The target was a transcription elongation factor GreA/GreB C-terminal domain-containing protein from Devosia.

Target sequence: MITSARPLLSRRDHAILTGIATQGGLGSPAYFRQLLEKLQNALVLEVEAIEPELATLGSLVRYRVNGGRAREHLLCLSPQHTDRQQGLSIKSHRGLALLGMAEGQIFAAPASDPEHPEAVELEMVLFQPEADGALVRCDYDRLQRHGT

Starting minibinder: MSEEEIIEIAYEGAKKAFKIMRRKGISTMQFIIDTDEPIYAVTVNLNGPTLKVVIEKVSGEMEEDENGNMVFKSTVIDEKEFELTEEELNQ

A model of the two together, with the target as the first chain:
């Protein structure tokens, strides 16, 4: 099986996933294997290199599972307060798969039946924080200037 | 950076998020204020004329929610609802 594209992660998204990988003790073995594979294969992008078709944390994505119906969810850290459960956490197999995908790509994600992984296809990035500029640049500028 | 400053950044970001949400027809957004530790997640929901902003301090630790899903532990550090006028909603 040829995987022609590597996950592309913003520096921030890569750091968040690395933090998850180093915490340990929670989640399923399948999730951690999925996470480590993504980190091993990922390319880390500076903000200037992030194209709007890339699914980043905070992106609203339209995707399909196994060629099924279109689904729309917000990739998020904390789904608890998103309206009508629109948040899809990057702690889920589908959310982790989608993070770092570009439009048109298909990644496999573990499913409840481990012998039949799900094909997760990113159809469209409806909104990407980095591309809309104002939120990401404001946060980026303030954080870099104030540093810790 | 103080949490008061984080809260100020969050509400400024939420104002910009609202404009995007109206333009694109989006009812919920989450953006991140990236400090090394902790990370802050800002959730913005628009329901009718009500814009609700929830600011969470998110740890790297995980927990199982009441539905069995794995989530990050988080604490709400501030939240506010804004009742928008018809003029504000139509901008």
């Amino acid at each position: 099986m040829i995987t022609s594209a590597r996950p592309l992660l913003s520096r921030r998204d890569h750091a968040i996933l690395t933090g998850i990988a180093t915490q340990g003790g929670l989640g399923s073995p399948a999730y951690f294997r999925q996470l480590l594979e993504k980190l091993q294969n990922a390319l880390v992008l500076e903000v200037e290199a992030i194209e709007p078709e890339l699914a980043t944390l905070g992106s609203l994505v339209r995707y399909r599972v196994n060629g099924g119906r279109a689904r729309e969810h917000l990739l998020c850290l904390s789904p608890q307060h998103t309206d009508r459960q629109q948040g899809l956490s990057i702690k889920s197999h589908r959310g982790l798969a989608l993070l770092g995908m570009a439009e048109g790509q298909i990644f496999a994600a573990p499913a409840s039946d481990p012998e039949h992984p799900e094909a997760v296809e990113l159809e469209m990035v409806l909104f990407q924080p980095e591309a809309d500029g104002a939120l990401v640049r404001c946060d980026y500028d303030r954080l870099q200037r104030h540093g810790t | 950076m103080s949490e008061e400053e984080i809260i100020e950044i969050a509400y400024e970001g939420a104002k910009k998020a609202f404009k995007i949400m109206r333009r694109k027809g989006i009812s919920t957004m989450q953006f991140i204020i990236d400090t090394d530790e902790p990370i802050y997640a800002v959730t913005v929901n628009l329901n009718g004329p009500t814009l609700k902003v929830v600011i969470e301090k998110v740890s790297g630790e995980m927990e199982e929610d009441e539905n069995g899903n794995m989530v990050f532990k988080s604490t709400v550090i501030d939240e506010k609802e804004f009742e928008l006028t018809e003029e504000e909603l139509n901008q």

Every structure here was predicted, and every effect on binding was judged by scoring those computed interfaces rather than by measurement.

We began with a candidate carrying Q30L, I32H, E63Y and F72L. The binder's Gln30 had rested on the target's Cys76 and hydrogen-bonded to the backbone of Leu77 and Ser78. Ile32 had touched target Leu57 and Leu77, Phe72 had touched target Ile20, Leu77 and Lys91, and Glu63 had no regular partner. The result was a large predicted loss, with no reliable binding pose. Leucine has no side-chain amide for those hydrogen bonds and histidine is more polar than isoleucine, but no single mutation could be blamed.

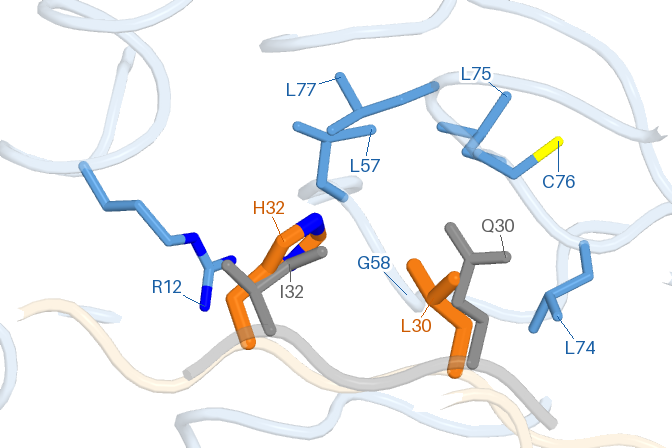
Q30L and I32H near target Leu57, Cys76 and Leu77, with old side chains gray, new ones orange and target residues blue. The close-ups each come from a single predicted structure, whose polar contacts are dashed; only those that persist from model to model count as bonds in the text.

Next came R23Y, L46E, F72L and S74L. On the binder, Arg23 had grazed target Asp132, Ser74 had grazed Ser78 and Gln80, Leu46 had no steady contact, and Phe72 sat as before. This candidate scored below the starting design. Leu74 lay against the target's Ser78, but Tyr23 and Glu46 found no partner, and Leu72 kept only target Lys91. Giving up the ring's hydrophobic contacts may have contributed.

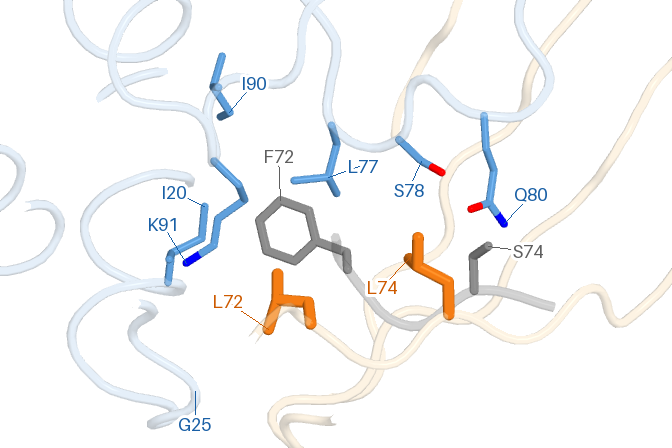
F72L and S74L with target Ile20, Leu77, Ser78 and Lys91.

V54S changed a binder strand residue that had leaned on the target's His81. It was predicted to diminish binding sharply, and the complex could no longer be modelled with confidence. Valine offers a nonpolar surface to the histidine ring and also favors strands, so a small polar serine probably weakened the contact, its support, or both.

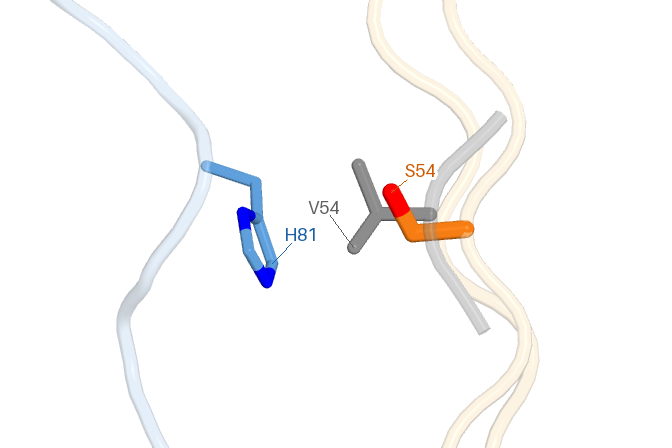
V54S beside target His81.

Another candidate combined G13Y, E61I, E63V and S74T. The binder's Gly13 and Glu63 had no steady contacts, while Glu61 had brushed target Gln23, and Ser74 had brushed Ser78 and Gln80. It scored far below the running best, still the starting design. The binder shifted, with Tyr13 meeting target Val136 and Thr74 hydrogen-bonding to target Lys91. Although other hydrogen bonds appeared, binder Met70 left target Leu26, and Phe72 left target Ile20 and Leu77. A bulky ring in place of a helical glycine may have forced the move.

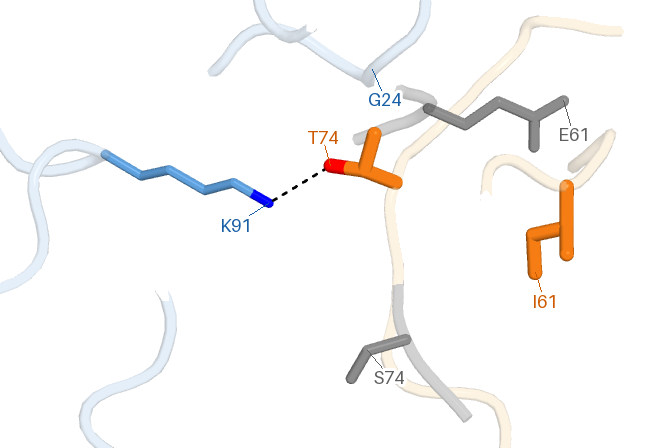
S74T and E61I near target Gly24 and Lys91, with the old binder laid onto the new pose.

S74T was then tried alone, replacing that serine at the fringe of target Ser78 and Gln80. Predicted binding was essentially unchanged. The threonine only skimmed Ser78, which suggested that the previous loss had depended on the accompanying mutations.

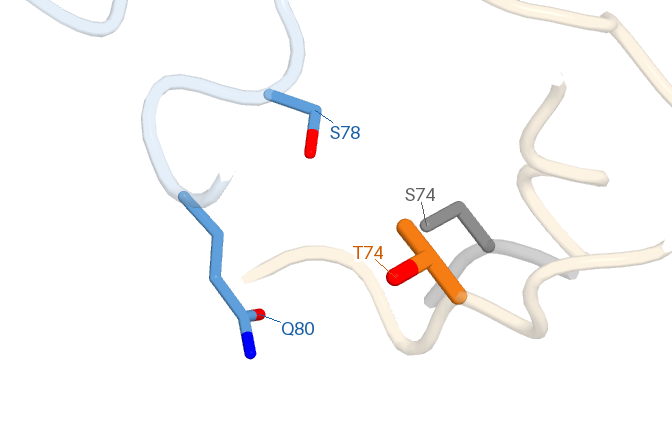
S74T beside target Ser78 and Gln80.

Then we had F31L, D34A, D36L and E56K. The binder's Glu56 had hydrogen-bonded to target Ser78 and lain against His81. In a binder loop, Asp34 had lightly touched target Arg12 and Leu143, and Asp36 had grazed Thr148, while Phe31 had no steady partner. A large predicted loss followed, and no dependable pose emerged. Lysine cannot accept a hydrogen bond as glutamate does, which made E56K a plausible but unproven cause.

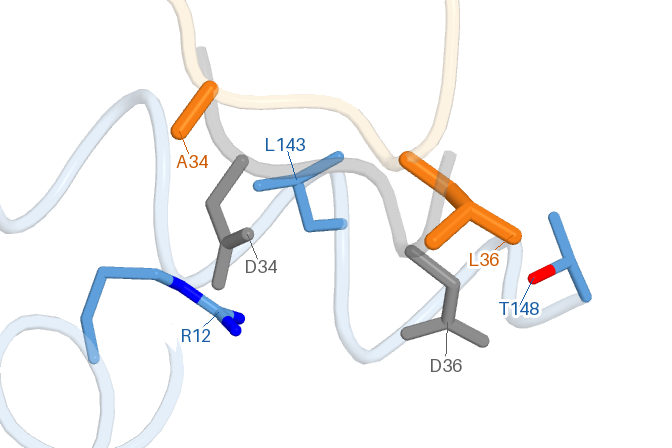
D34A and D36L near target Arg12, Leu143 and Thr148, with the variant laid onto the earlier design's pose.

The next candidate brought together D34V, N45E, V54T and M62L. Binder Asn45 had packed against target Asp83 and hydrogen-bonded to the backbone of His81 and Asp83. Met62 had touched target Ile20 and Leu26, and Asp34 and Val54 sat as described. This set scored far below the running best, without a trustworthy pose. It brought a negative charge toward Asp83 and made a neighbor of His81 more polar, and either could have hurt.

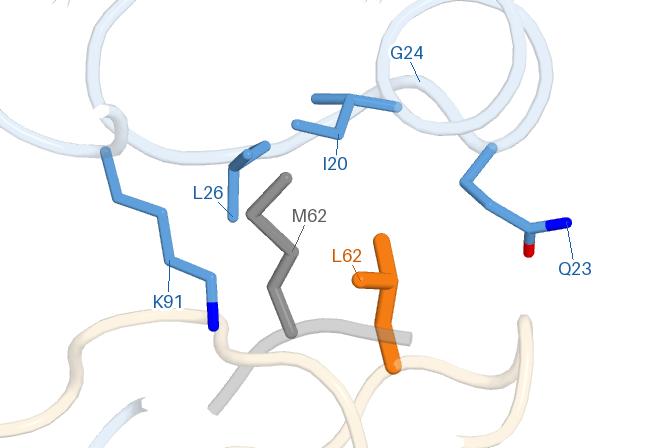
M62L among target Ile20, Gln23, Leu26 and Lys91.

N45S changed only the asparagine that had held the target backbone at His81 and Asp83. It was predicted to diminish binding greatly, leaving no convincing complex. Serine can form hydrogen bonds, but it was probably too short to bridge the backbone groups that the amide had reached.

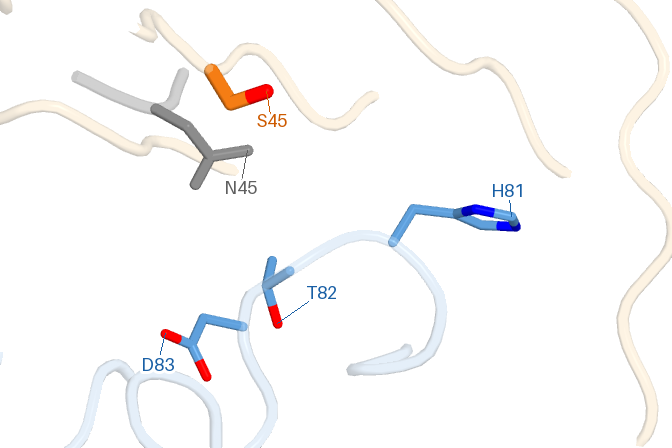
N45S beside target His81, Thr82 and Asp83.

I9K, S27G, D34P and N45E came as a group. Binder Ile9 had rested on target Arg142 and Ser27 had grazed Asp83, while Asp34 lay near target Arg12 and Asn45 held the target backbone. The predicted loss was large, and the binder's placement became uncertain. Lys9 near an arginine and Glu45 near an aspartate both risked repulsion, and the glycine and proline could have reshaped their loops.

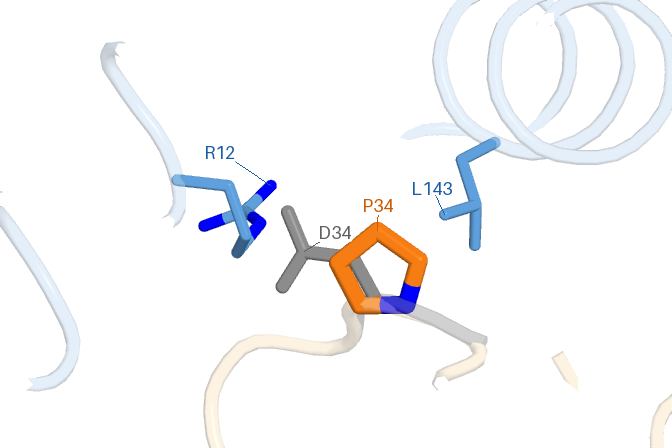
D34P near target Arg12 and Leu143, with the variant laid onto the earlier design's pose.

Q30H replaced the binder glutamine that had touched target Cys76 and bonded to the backbone of Leu77 and Ser78. This candidate fell far below the running best and gave no reliable pose. Histidine is polar too, but its rigid ring probably could not reproduce the full bonding pattern of a flexible amide.

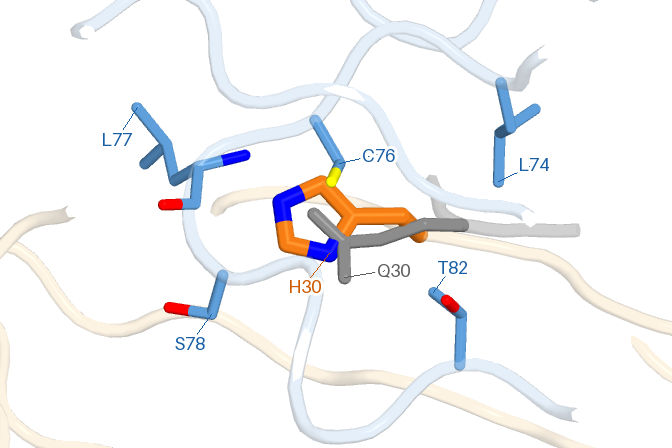
Q30H with target Cys76, Leu77 and Ser78.

I32V shortened a side chain on the same binder strand, one that had touched target Leu57 and Leu77. This was a predicted gain, and the candidate became the running best. Val32 kept Leu77, and in the adjoining binder loop Asp34 formed a salt bridge with target Arg142 while Thr35 settled against Arg12 and Ala15. The trimmed side chain may have let that loop sit closer while remaining hydrophobic.

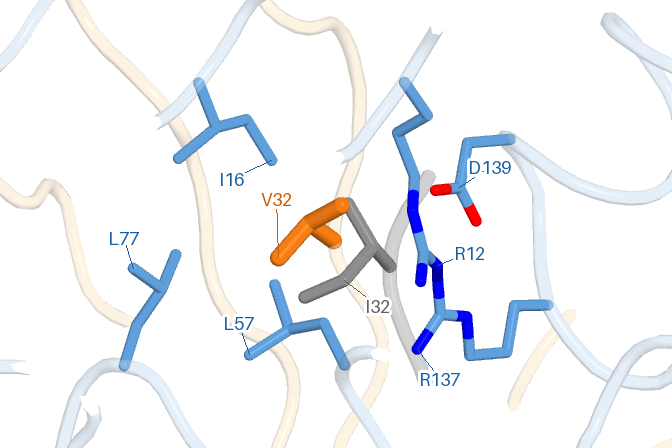
I32V among target Arg12, Ile16, Leu57 and Leu77.

On that background, F72P removed the binder ring that had contacted target Ile20, Leu77 and Lys91. It scored below the running best. Pro72 met target Pro79 and Lys91, its backbone hydrogen-bonded to Gln80, and binder Lys24 paired with target Asp132. However, binder Arg23 lost its salt bridge to Asp132, Thr35 left target Arg12, and Ile39 left target Ile16. On this background, the new contacts apparently did not repay the lost ones.

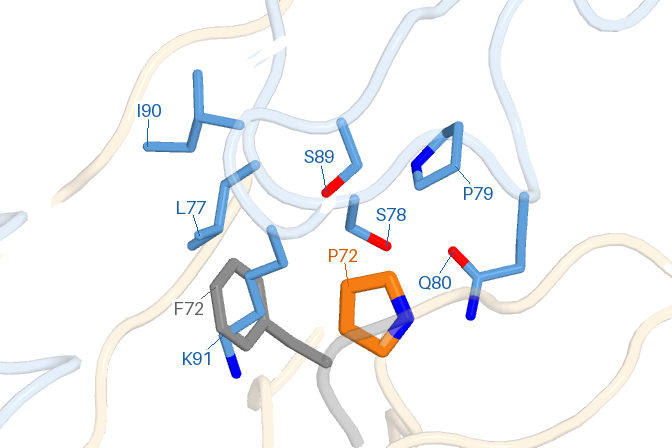
F72P with target Leu77, Pro79, Gln80 and Lys91.

E56L swapped out the binder glutamate that had bonded to target Ser78 and rested on His81. The mutation was predicted to diminish binding heavily. Leu56 still touched His81, but the hydrogen bond vanished, the pose moved, and binder Thr35 came away from target Arg12, Ala15 and Ile16. Packing alone seemed insufficient here, and the polar link probably helped hold the binder in register.

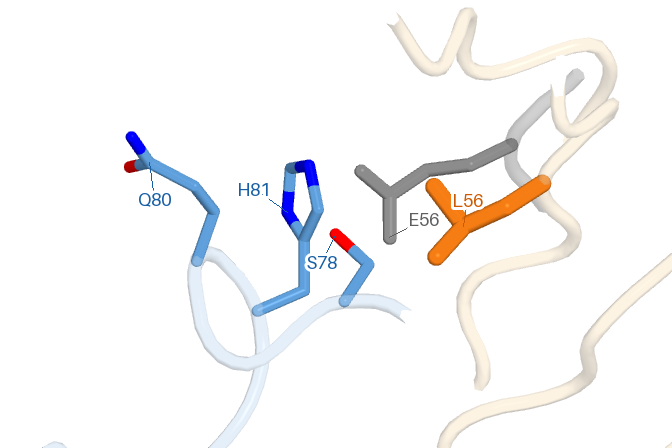
E56L beside target Ser78, Gln80 and His81.

Then came K16E, K24R, K52R and F72P. On the binder's helix, Lys16 had skimmed target Leu135, and Lys24 had skimmed Phe127 and Asp132. Lys52 had no steady partner, and Phe72 still touched target Ile20, Leu77 and Lys91. Together the mutations were predicted to boost binding, and all were carried into the new running best. Arg24 lay against target Phe127 and formed a salt bridge with Asp132, while Arg52 paired with target Asp83 and hydrogen-bonded to the His81 backbone. Pro72 made the same contacts as before, and Glu16 remained peripheral. Since F72P alone had been a predicted loss, the arginines, with their long reach and broad charged tips, were the likelier source of the gain, though neither was tested separately.

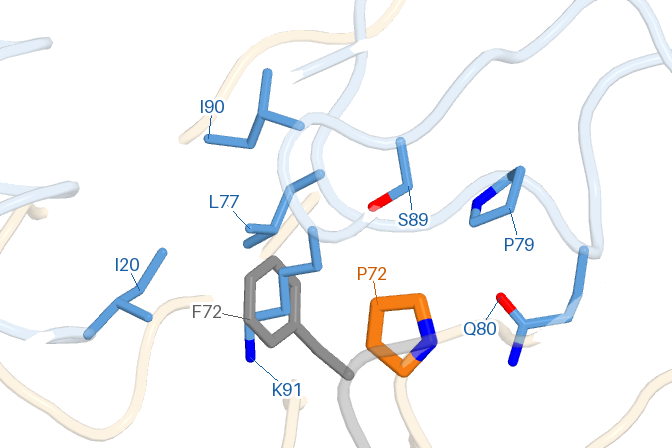
F72P among target Ile20, Leu77, Pro79, Gln80 and Lys91.

E16A, M29I, V32L and E37F followed. In the running best, Glu16 had grazed target Leu135, Met29 had touched Phe127, Val32 now rested on Leu57, and Glu37 had touched Gln23. The candidate scored about level and was not kept. Ile29 added target Leu135, Leu32 met Leu77 and made a backbone hydrogen bond to Asp139, and Phe37 spread over target Gly19, Ile20, Gln23 and Leu77. Ala16 stayed marginal, and binder Thr35 lost target Ala15. The contacts did not explain why so much extra packing brought no predicted gain.

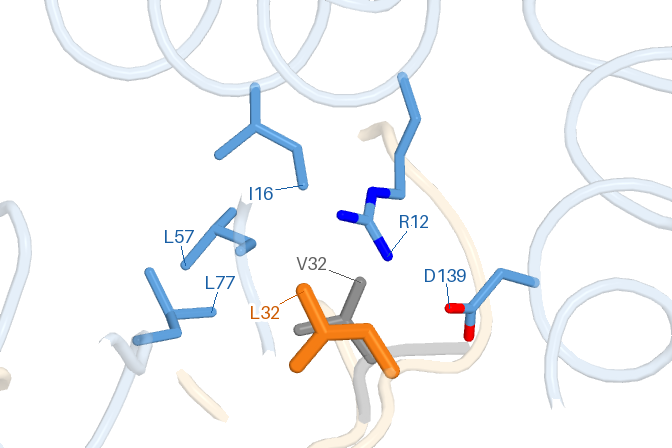
V32L among target Ile16, Leu57, Leu77 and Asp139.

A further candidate carried E16K, Q30H, P72A and S74D. Binder Gln30 had held the target backbone at Leu77 and Ser78, and Pro72 had engaged target Pro79, Gln80 and Lys91. Glu16 and Ser74 had only grazed the target. Here the predicted loss was large. In a shifted pose, His30 bonded to target Leu77 but not Ser78, which instead bonded to binder Asp74. Ala72 and Lys16 made only glancing contact, and binder Glu56 left target His81. This agreed with the earlier Q30H result, although the other mutations may have shared the blame.

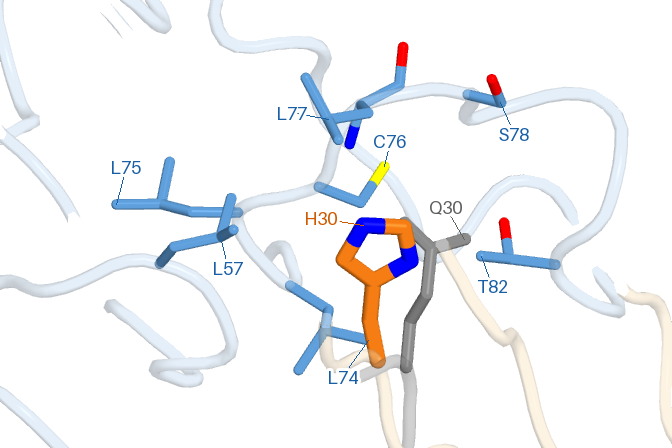
Q30H with target Leu57, Cys76, Leu77 and Ser78.

M1S changed the binder's first residue, which had no steady contact with the target. It made no appreciable difference to predicted binding and was not adopted. Ser1 also stayed free, and a new hydrogen bond from binder Glu37 to target Gln23 had no obvious link to it.

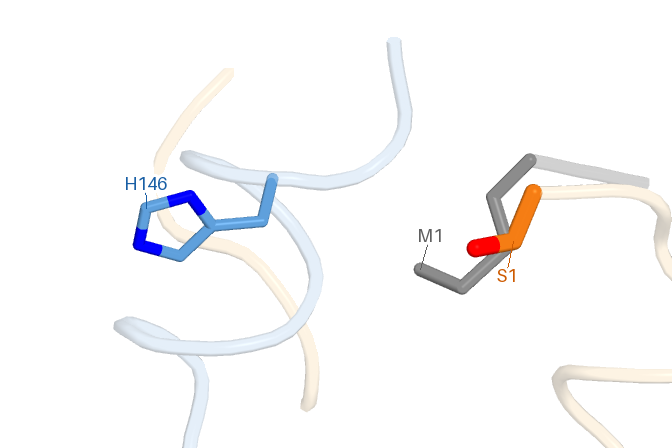
M1S with target His146.

The best design overall therefore carried K16E, K24R, I32V, K52R and F72P. It scored far above the start, and its interface was predicted with confidence.

Final sequence: MSEEEIIEIAYEGAKEAFKIMRRRGISTMQFVIDTDEPIYAVTVNLNGPTLRVVIEKVSGEMEEDENGNMVPKSTVIDEKEFELTEEELNQ

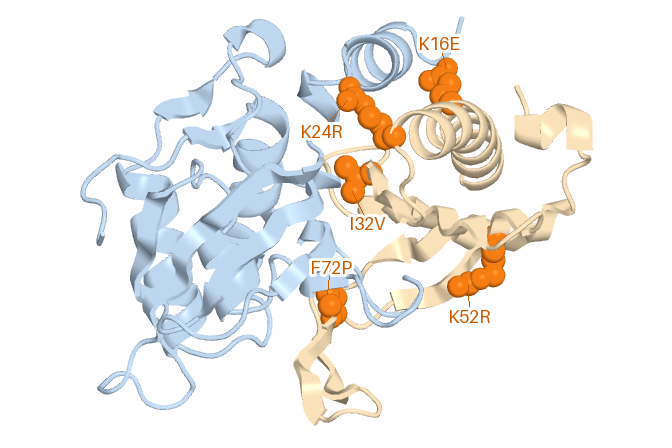
The whole final complex, with the target pale blue, the binder pale orange and side chains that differ from the start as orange spheres.

So what did this target want? Above all, the predictions favored a precise fit to its stretch from Cys76 to Asp83. That meant amides at binder Gln30 and Asn45 to bond to the backbone, a hydrogen-bond acceptor at Glu56 for target Ser78, and a nonpolar Val54 against target His81. Every candidate that altered one of these was a large predicted loss.

Around that core, the predictions favored a compact hydrophobic residue at binder position 32, by target Leu57 and Leu77, and nonpolar cover for target Phe127 from binder Ile20, Ile26 and Met29. Arginines at binder positions 24 and 52 suited target Asp132 and Asp83, although they were only tested in combination, and Pro72 was favored only in that same company. The things to avoid were shortening or stiffening the amides, making position 54 polar, stripping the polar tip from position 56, and assuming that more contacts would mean better predicted binding.